# Tuning a minibinder for an ArnR1-like winged helix protein

The target is an ArnR1-like winged helix-turn-helix domain-containing protein from a Candidatus Bathyarchaeota archaeon.

Target sequence: MEIDLDSLKKAKPRTKMQIYLDVLKVIKTEKYVKPTNLMYKSNLSWIPLKHILNVLIENKLVDCIGDRRKLYYLTDEGKKVLEALETAFQIYANLSRLK

Starting binder sequence: NEEEEAFESLFSDEEFEEDLQMFVEIFEEMIEMVKEDPSLAEEFQRAFYRILKFIRYMPEKTERQKRLFRRIEDLAKEFVRLSRRLRRRYLQ

This is the structural model for those sequences.
Amino acid sequence: MEIDLDSLKKAKPRTKMQIYLDVLKVIKTEKYVKPTNLMYKSNLSWIPLKHILNVLIENKLVDCIGDRRKLYYLTDEGKKVLEALETAFQIYANLSRLK
Amino acid sequence: NEEEEAFESLFSDEEFEEDLQMFVEIFEEMIEMVKEDPSLAEEFQRAFYRILKFIRYMPEKTERQKRLFRRIEDLAKEFVRLSRRLRRRYLQ
């Protein structure tokens, strides 16, 4: 059951890769997201989130609009990378079940 | 910079190595899957490329991390060679 698997994953801290994935998923879901809402929904304080956003923007996976009130969004490449990562994690979840 | 250092200090090298090992296992499974279903080859090749590009933005620091990155890159190369062999046999 997916709900039970998610509960087991919540029992331990997120890995670095899971945090990057969570940030990408929030941005995809919100389409255009304010920094404060992104912090809240990804469960991150600003300093680590700012680092993640800088990496994603440098990689052209995320971009932002606005001057003082920035909104973040996924680029086309960011959407494709997120899709590839979601496929990979689904394969990994299936491997964990078949052990 | 300070932001990078603050974020990176939240994670151990062991934890990052576990993430990299996870991708090794994923790439190994994708190779086995395409042997059973060659129609997955194009989709998986694009996924390998995008995943590899994504993880390369996280610089390796330890020798174990460097070895794991090389293994992941080698699996991607193995996949390309396998895909060419499967396409040649399938199209005969």
């Amino acid at each position: 059951m997916e709900i039970d698997l998610d509960s087991l994953k919540k029992a331990k801290p997120r890995t670095k890769m899971q945090i990057y994935l969570d940030v990408l998923k929030v941005i995809k879901t919100e389409k255009y997201v304010k920094p404060t809402n992104l912090m809240y929904k990804s469960n991150l304080s600003w300093i680590p989130l700012k680092h993640i956003l800088n990496v994603l923007i440098e990689n052209k996976l995320v971009d932002c609009i606005g001057d003082r009130r920035k909104l973040y969004y996924l680029t086309d490449e960011g959407k494709k990378v997120l899709e590839a990562l979601e496929t990979a994690f689904q394969i990994y979840a299936n491997l964990s079940r078949l052990k | 910079n300070e932001e990078e250092e603050a974020f990176e200090s939240l994670f151990s090298d062991e934890e990052f190595e576990e993430d990299l090992q996870m991708f090794v296992e994923i790439f190994e499974e994708m190779i086995e899957m395409v042997k059973e279903d060659p129609s997955l080859a194009e989709e998986f090749q694009r996924a390998f490329y995008r995943i590899l590009k994504f993880i390369r933005y996280m610089p390796e620091k330890t020798e174990r991390q460097k070895r794991l990155f090389r293994r992941i890159e080698d699996l991607a190369k193995e996949f390309v060679r396998l895909s060419r062999r499967l396409r040649r046999r399938y199209l005969q």

Every structure and outcome here is computed rather than measured.

## Round 1: D19F

Variant D19F behaves as a severely compromised binder in the prediction. D19, on the binder's second helix, hydrogen bonds to target T15 and the backbone of target M17. Phenylalanine reaches further, to target Q18 and F89, but its ring can make neither bond, which probably outweighs the extra packing. The starting design remains the current lead.

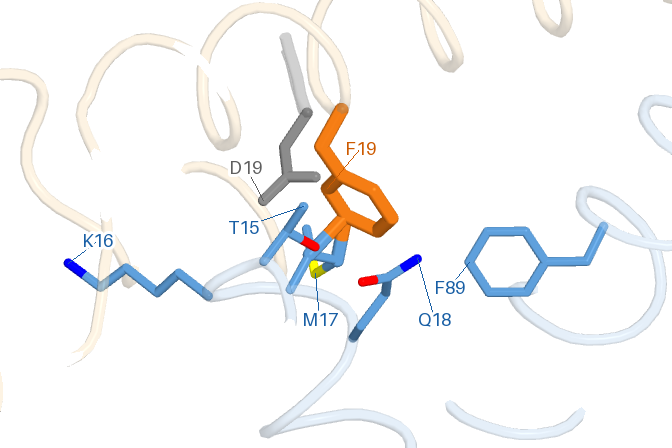
D19F, with the old side chain in gray, the new one in orange, and target T15, M17, Q18 and F89 in blue. In every panel, a dashed line is a polar contact in that particular model; the description keeps to bonds found in a majority of the models.

## Round 2: R50Y

R50Y makes predicted binding essentially no different. On the binder's third helix, R50 forms a salt bridge with target E77 while resting against target V81 and the like-charged K80. Tyrosine touches all three, and binder K53 picks up the bridge to E77, perhaps compensating. The change is not kept.

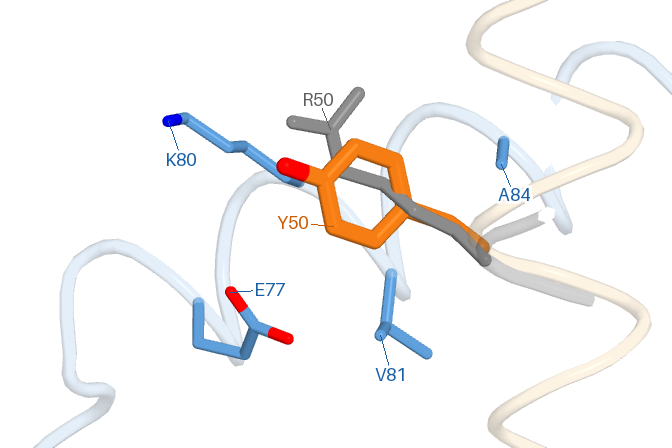
R50Y beside target E77, K80 and V81.

## Round 3: R50E

According to the prediction, R50E makes the binder no better or worse at holding the target. Glutamate still lies against target K80 and V81, but now has a like-charged neighbor in target E77. Binder K53 again bridges to E77, which may explain why a charge reversal is tolerated. R50 stays.

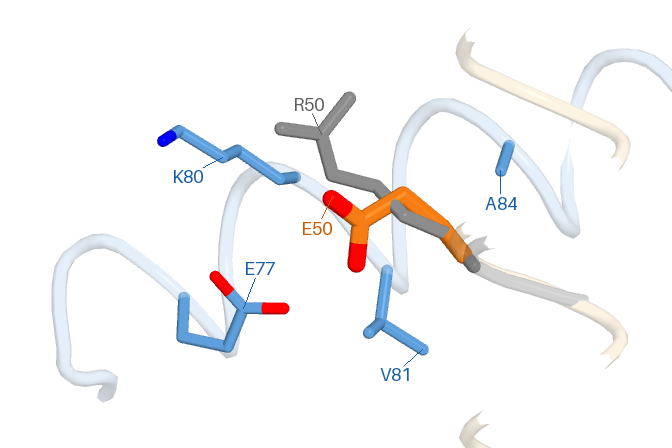
R50E beside target E77, K80 and V81.

## Round 4: D19Y

With D19Y, predicted binding weakens. Tyrosine meets target T15, M17 and F89, but its hydroxyl replaces neither of the aspartate's hydrogen bonds. The binder's first helix also loses contacts, between E4 and target H51 and between E8 and target K16. The current lead keeps D19.

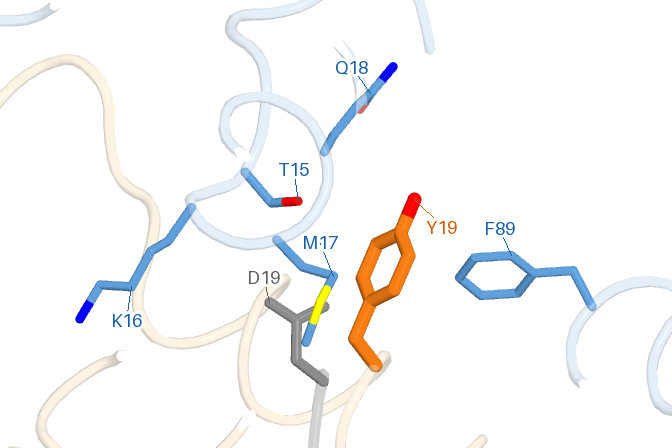
D19Y near target T15, M17 and F89.

## Round 5: A47V

Here's the takeaway for A47V: predicted binding holds steady. A47, on the binder's third helix, only grazes target A84. The larger valine settles against both A84 and target T87, but this added contact brings no evident benefit, and alanine stays.

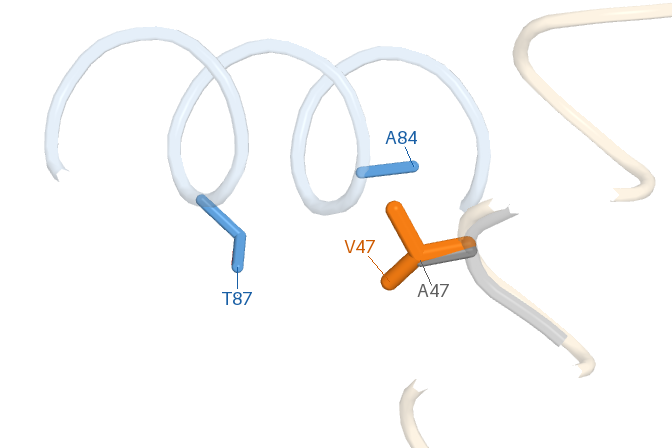
A47V facing target A84 and T87.

## Round 6: E29I

Variant E29I is predicted to be a compromised binder. E29, on the binder's second helix, lies against target I91 and L95, apparently natural partners for a hydrophobic residue. Isoleucine touches the same pair, so the contacts don't explain the loss. The change is dropped.

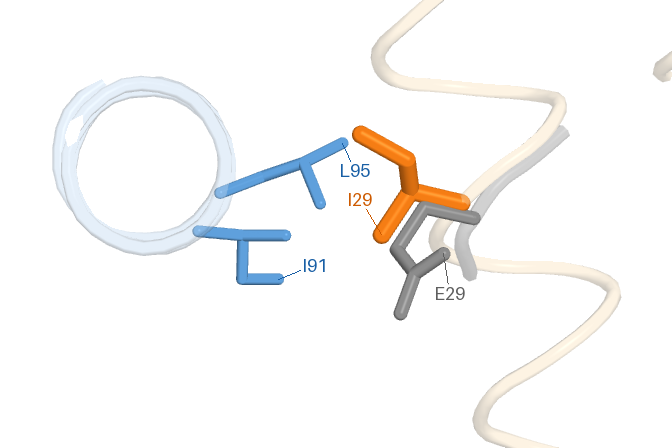
E29I alongside target I91 and L95.

## Round 7: I26L

I26L makes modelled binding much weaker. I26, on the binder's second helix, sits against target A88 and Y92. Leucine keeps both and adds target I91, yet binder E25 parts from target Y92 and binder R50 loses its bridge to target E77. Moving the side chain's branch point may disturb how the helices seat. I26 stays.

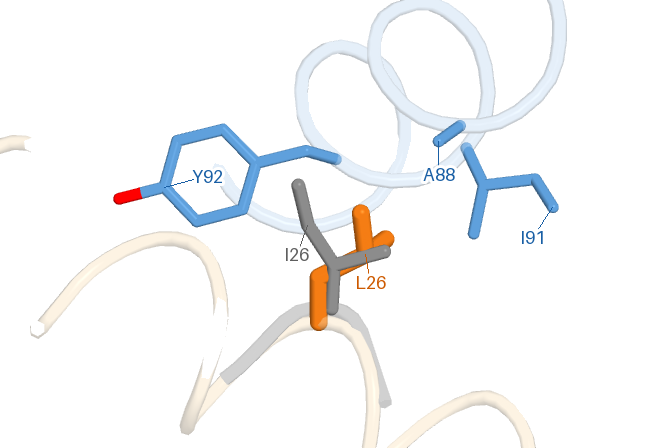
I26L with target A88, I91 and Y92.

## Round 8: D19W

According to the prediction, D19W makes the binder far worse at holding the target. Tryptophan keeps a hydrogen bond to target T15 and reaches target Q18 and F89, but loses the bond to the M17 backbone. Binder E4, E8 and F16 shed contacts too. All three aromatic replacements add bulk and give up that backbone bond, suggesting the spot needs a small acceptor. D19 stays.

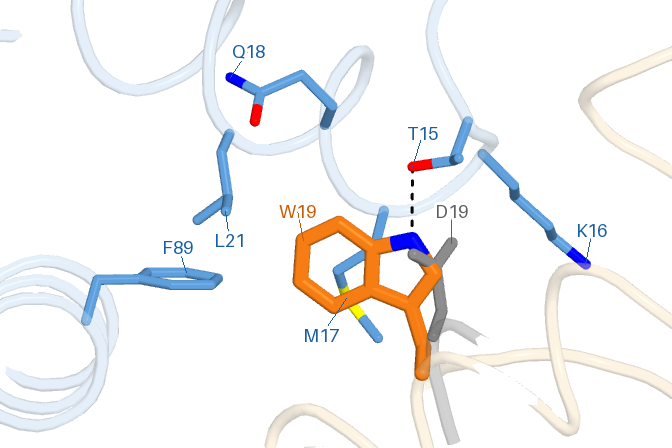
D19W among target T15, M17, Q18 and F89.

## Round 9: M33W

With M33W, computed binding weakens sharply. The flexible M33, on the binder's second helix, leans on target I91, whereas tryptophan finds no lasting contact with the target. Its large, rigid ring probably cannot fit where methionine does. The change is discarded.

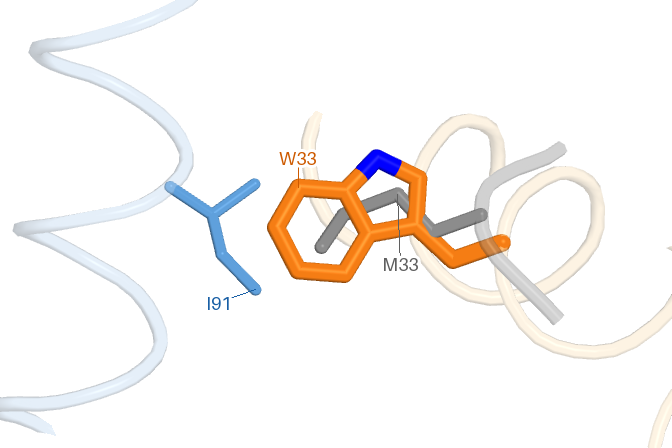
M33W near target I91.

## Round 10: R50F

The takeaway for R50F is that predicted binding holds steady. Like tyrosine, phenylalanine trades the arginine's salt bridge for packing across target E77, K80 and V81, while binder K53 pairs with E77. The ring's hydroxyl therefore seems to matter little. The starting design is still the current lead.

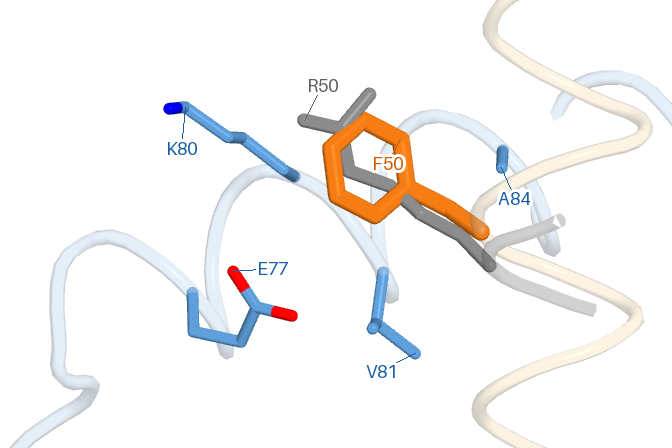
R50F beside target E77, K80 and V81.

## Round 11: E3L

Variant E3L behaves as an improved binder in the prediction. E3, early in the binder's first helix, makes a salt bridge with target K50 and a hydrogen bond to target N54. Leucine gives up both, stays against K50 and reaches the hydrophobic target I47. Elsewhere, binder L10 meets target P48 and binder Y57 meets target V55.

Covering nonpolar surface may be worth more here than polar bonds that compete with water. The E3L variant becomes the current lead.

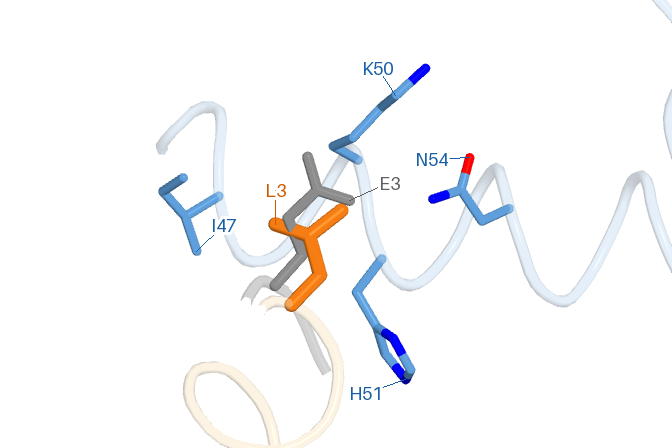
E3L with target I47, K50 and N54.

## Round 12: R50N

R50N makes predicted binding weaker. Asparagine stays against target K80 and V81 but loses the bridge to target E77, which binder K53 takes over. Earlier replacements made that trade without harm, so it is an unlikely explanation alone. Binder Y57 also slips off target V55, which may contribute. The current lead keeps R50.

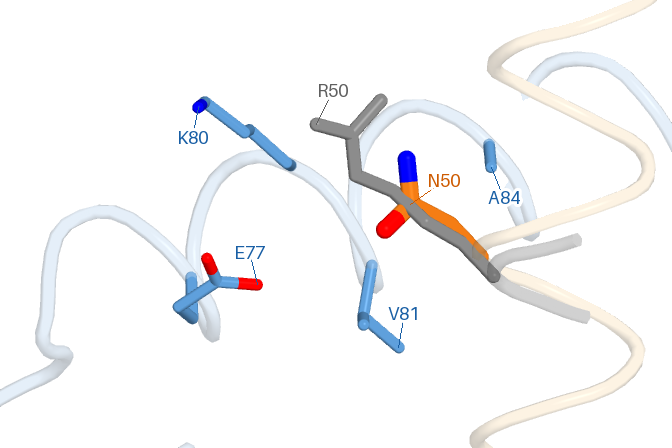
R50N beside target E77, K80 and V81.

## Round 13: Y57L

According to the prediction, Y57L makes the binder better at holding the target. Y57, on the binder's third helix, touches target V55, N59 and L61. Leucine keeps these and adds target Y20. Nearby, binder F54 exchanges target V81 for L24, and binder K53 bridges to target E77, although binder L10 leaves target P48.

The smaller side chain plausibly lets the helix nestle into this largely hydrophobic patch. Y57L joins E3L in the current lead.

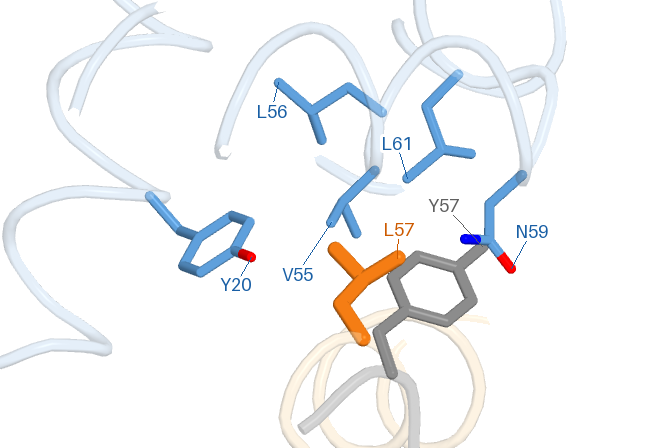
Y57L among target Y20, V55, N59 and L61.

## Round 14: R50N

With R50N, now alongside L57, predicted binding holds steady. Asparagine again loses the bridge to target E77, but this time binder K53 and F54 gain contact with target V81, and position 57 stays on target V55. The cost of a change appears to depend on its neighbors. R50 is retained.

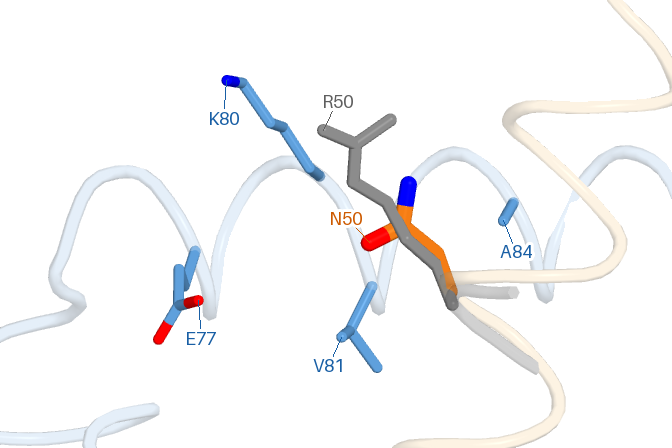
R50N with target E77, K80, V81 and A84.

## Round 15: E8D

Here's the takeaway for E8D: modelled binding is about the same. E8, on the binder's first helix, both rests against target K16 and forms a salt bridge with it. The shorter aspartate keeps only the bridge, suggesting that the packing is dispensable. The current lead is unchanged.

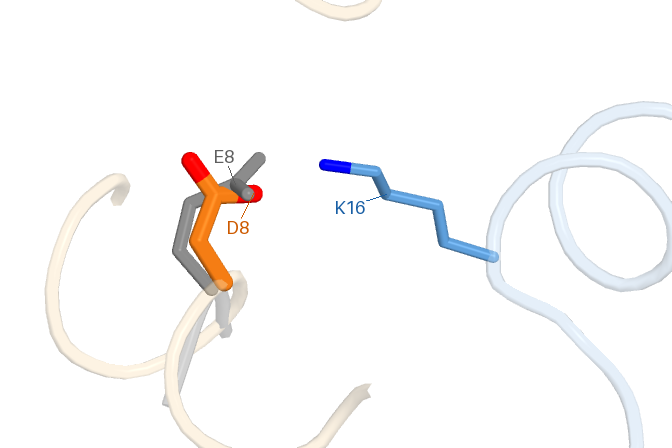
E8D opposite target K16.

## Round 16: E25D

Variant E25D is predicted to bind about as well as the current lead. E25, on the binder's second helix, lies against target Y92, while aspartate merely brushes Y92 and target L95. The closer contact seems to contribute little. E25 stays.

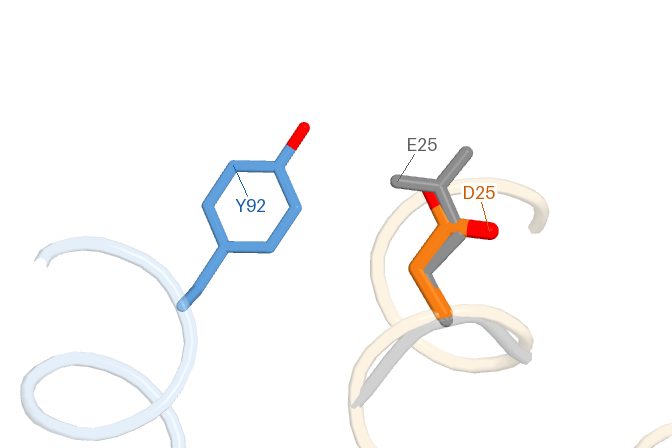
E25D next to target Y92.

## Round 17: P59I

P59I makes predicted binding far weaker. P59, in the loop after the binder's third helix, only skims target K16, and isoleucine has no stable target contact. Binder M58 and E60 gain polar interactions with K16, but binder L57 loses target Y20 and L61. Proline restricts the backbone, so it may hold the loop in a shape that positions L57. The change is dropped.

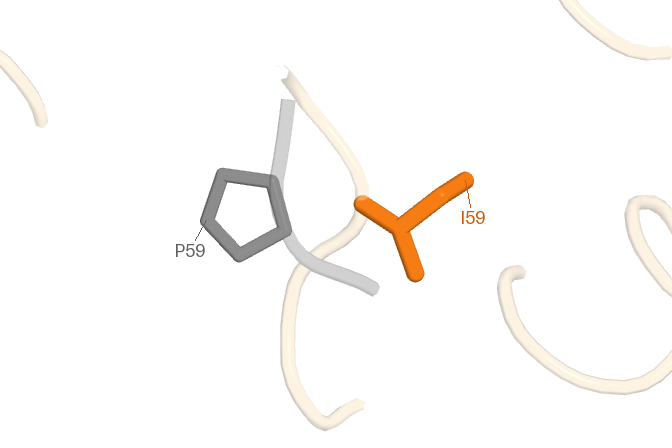
P59I, with no target residue close enough to be drawn.

## Round 18: E29R

According to the prediction, E29R leaves the binder no better or worse at holding the target. Arginine lies against target I91 and L95 just as glutamate does. Since either charge serves and isoleucine fared worse, this position may prefer a long, flexible chain with a polar tip. E29 stays.

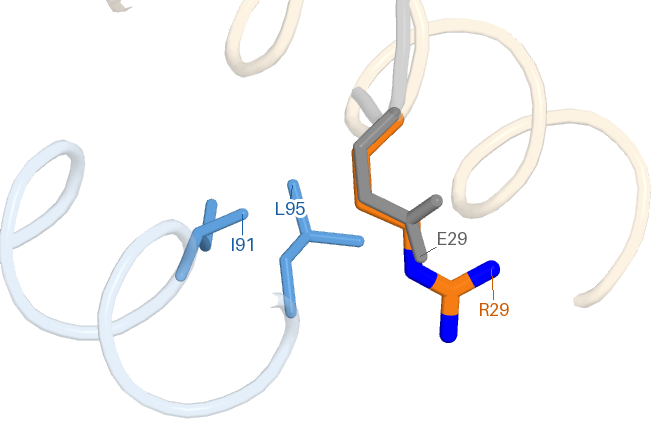
E29R alongside target I91 and L95.

## Round 19: I51V

With I51V, computed binding holds steady. I51, on the binder's third helix, contacts target A84, L85 and A88. Valine, one carbon smaller, no longer reaches A88, but the remaining packing appears sufficient. The change is not carried forward.

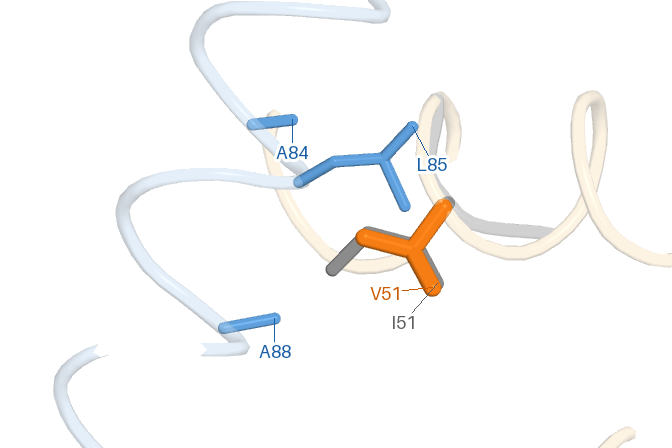
I51V facing target A84, L85 and A88.

## The final design

The best design carries E3L and Y57L, and it is predicted to bind far better than the starting one, with a confidently modelled interface.

Final binder sequence: NELEEAFESLFSDEEFEEDLQMFVEIFEEMIEMVKEDPSLAEEFQRAFYRILKFIRLMPEKTERQKRLFRRIEDLAKEFVRLSRRLRRRYLQ

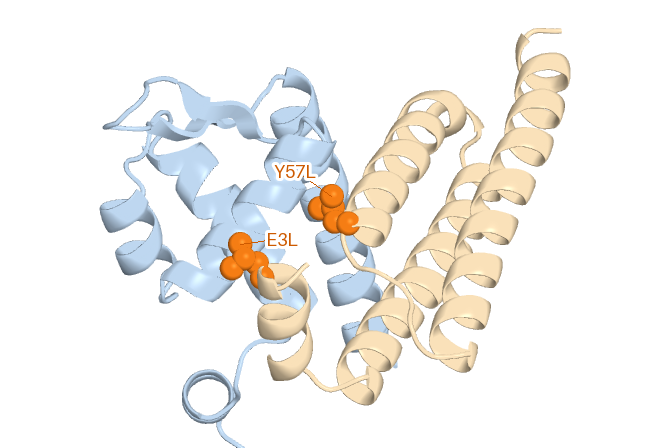
The final complex, with the target in pale blue, the binder in pale orange, and the E3L and Y57L side chains as orange spheres.

## What this target wants from a binder

The predictions favor a broad hydrophobic interface with well-fitted side chains. Leucine is preferred at binder position 3, against target I47 and K50, and at position 57, against target Y20, V55 and L61. Binder F7, F11, M22, F23, F54 and M58 supply much of the remaining nonpolar contact, though none was varied. Along the target helix bearing A88, I91 and Y92, the predictions favor binder I26 over leucine and M33 over tryptophan.

They also favor the small, polar binder D19 beside target T15 and M17, and proline at binder position 59. There is more freedom elsewhere on the binder: either acidic residue at 8 and 25, a long charged residue at 29, valine at 47 or 51, and several chemistries at 50, although asparagine there depends on context.

The predictions argue against aromatic rings at binder position 19, isoleucine at 29 or 59, and assuming that a side chain will help simply because it touches more of the target.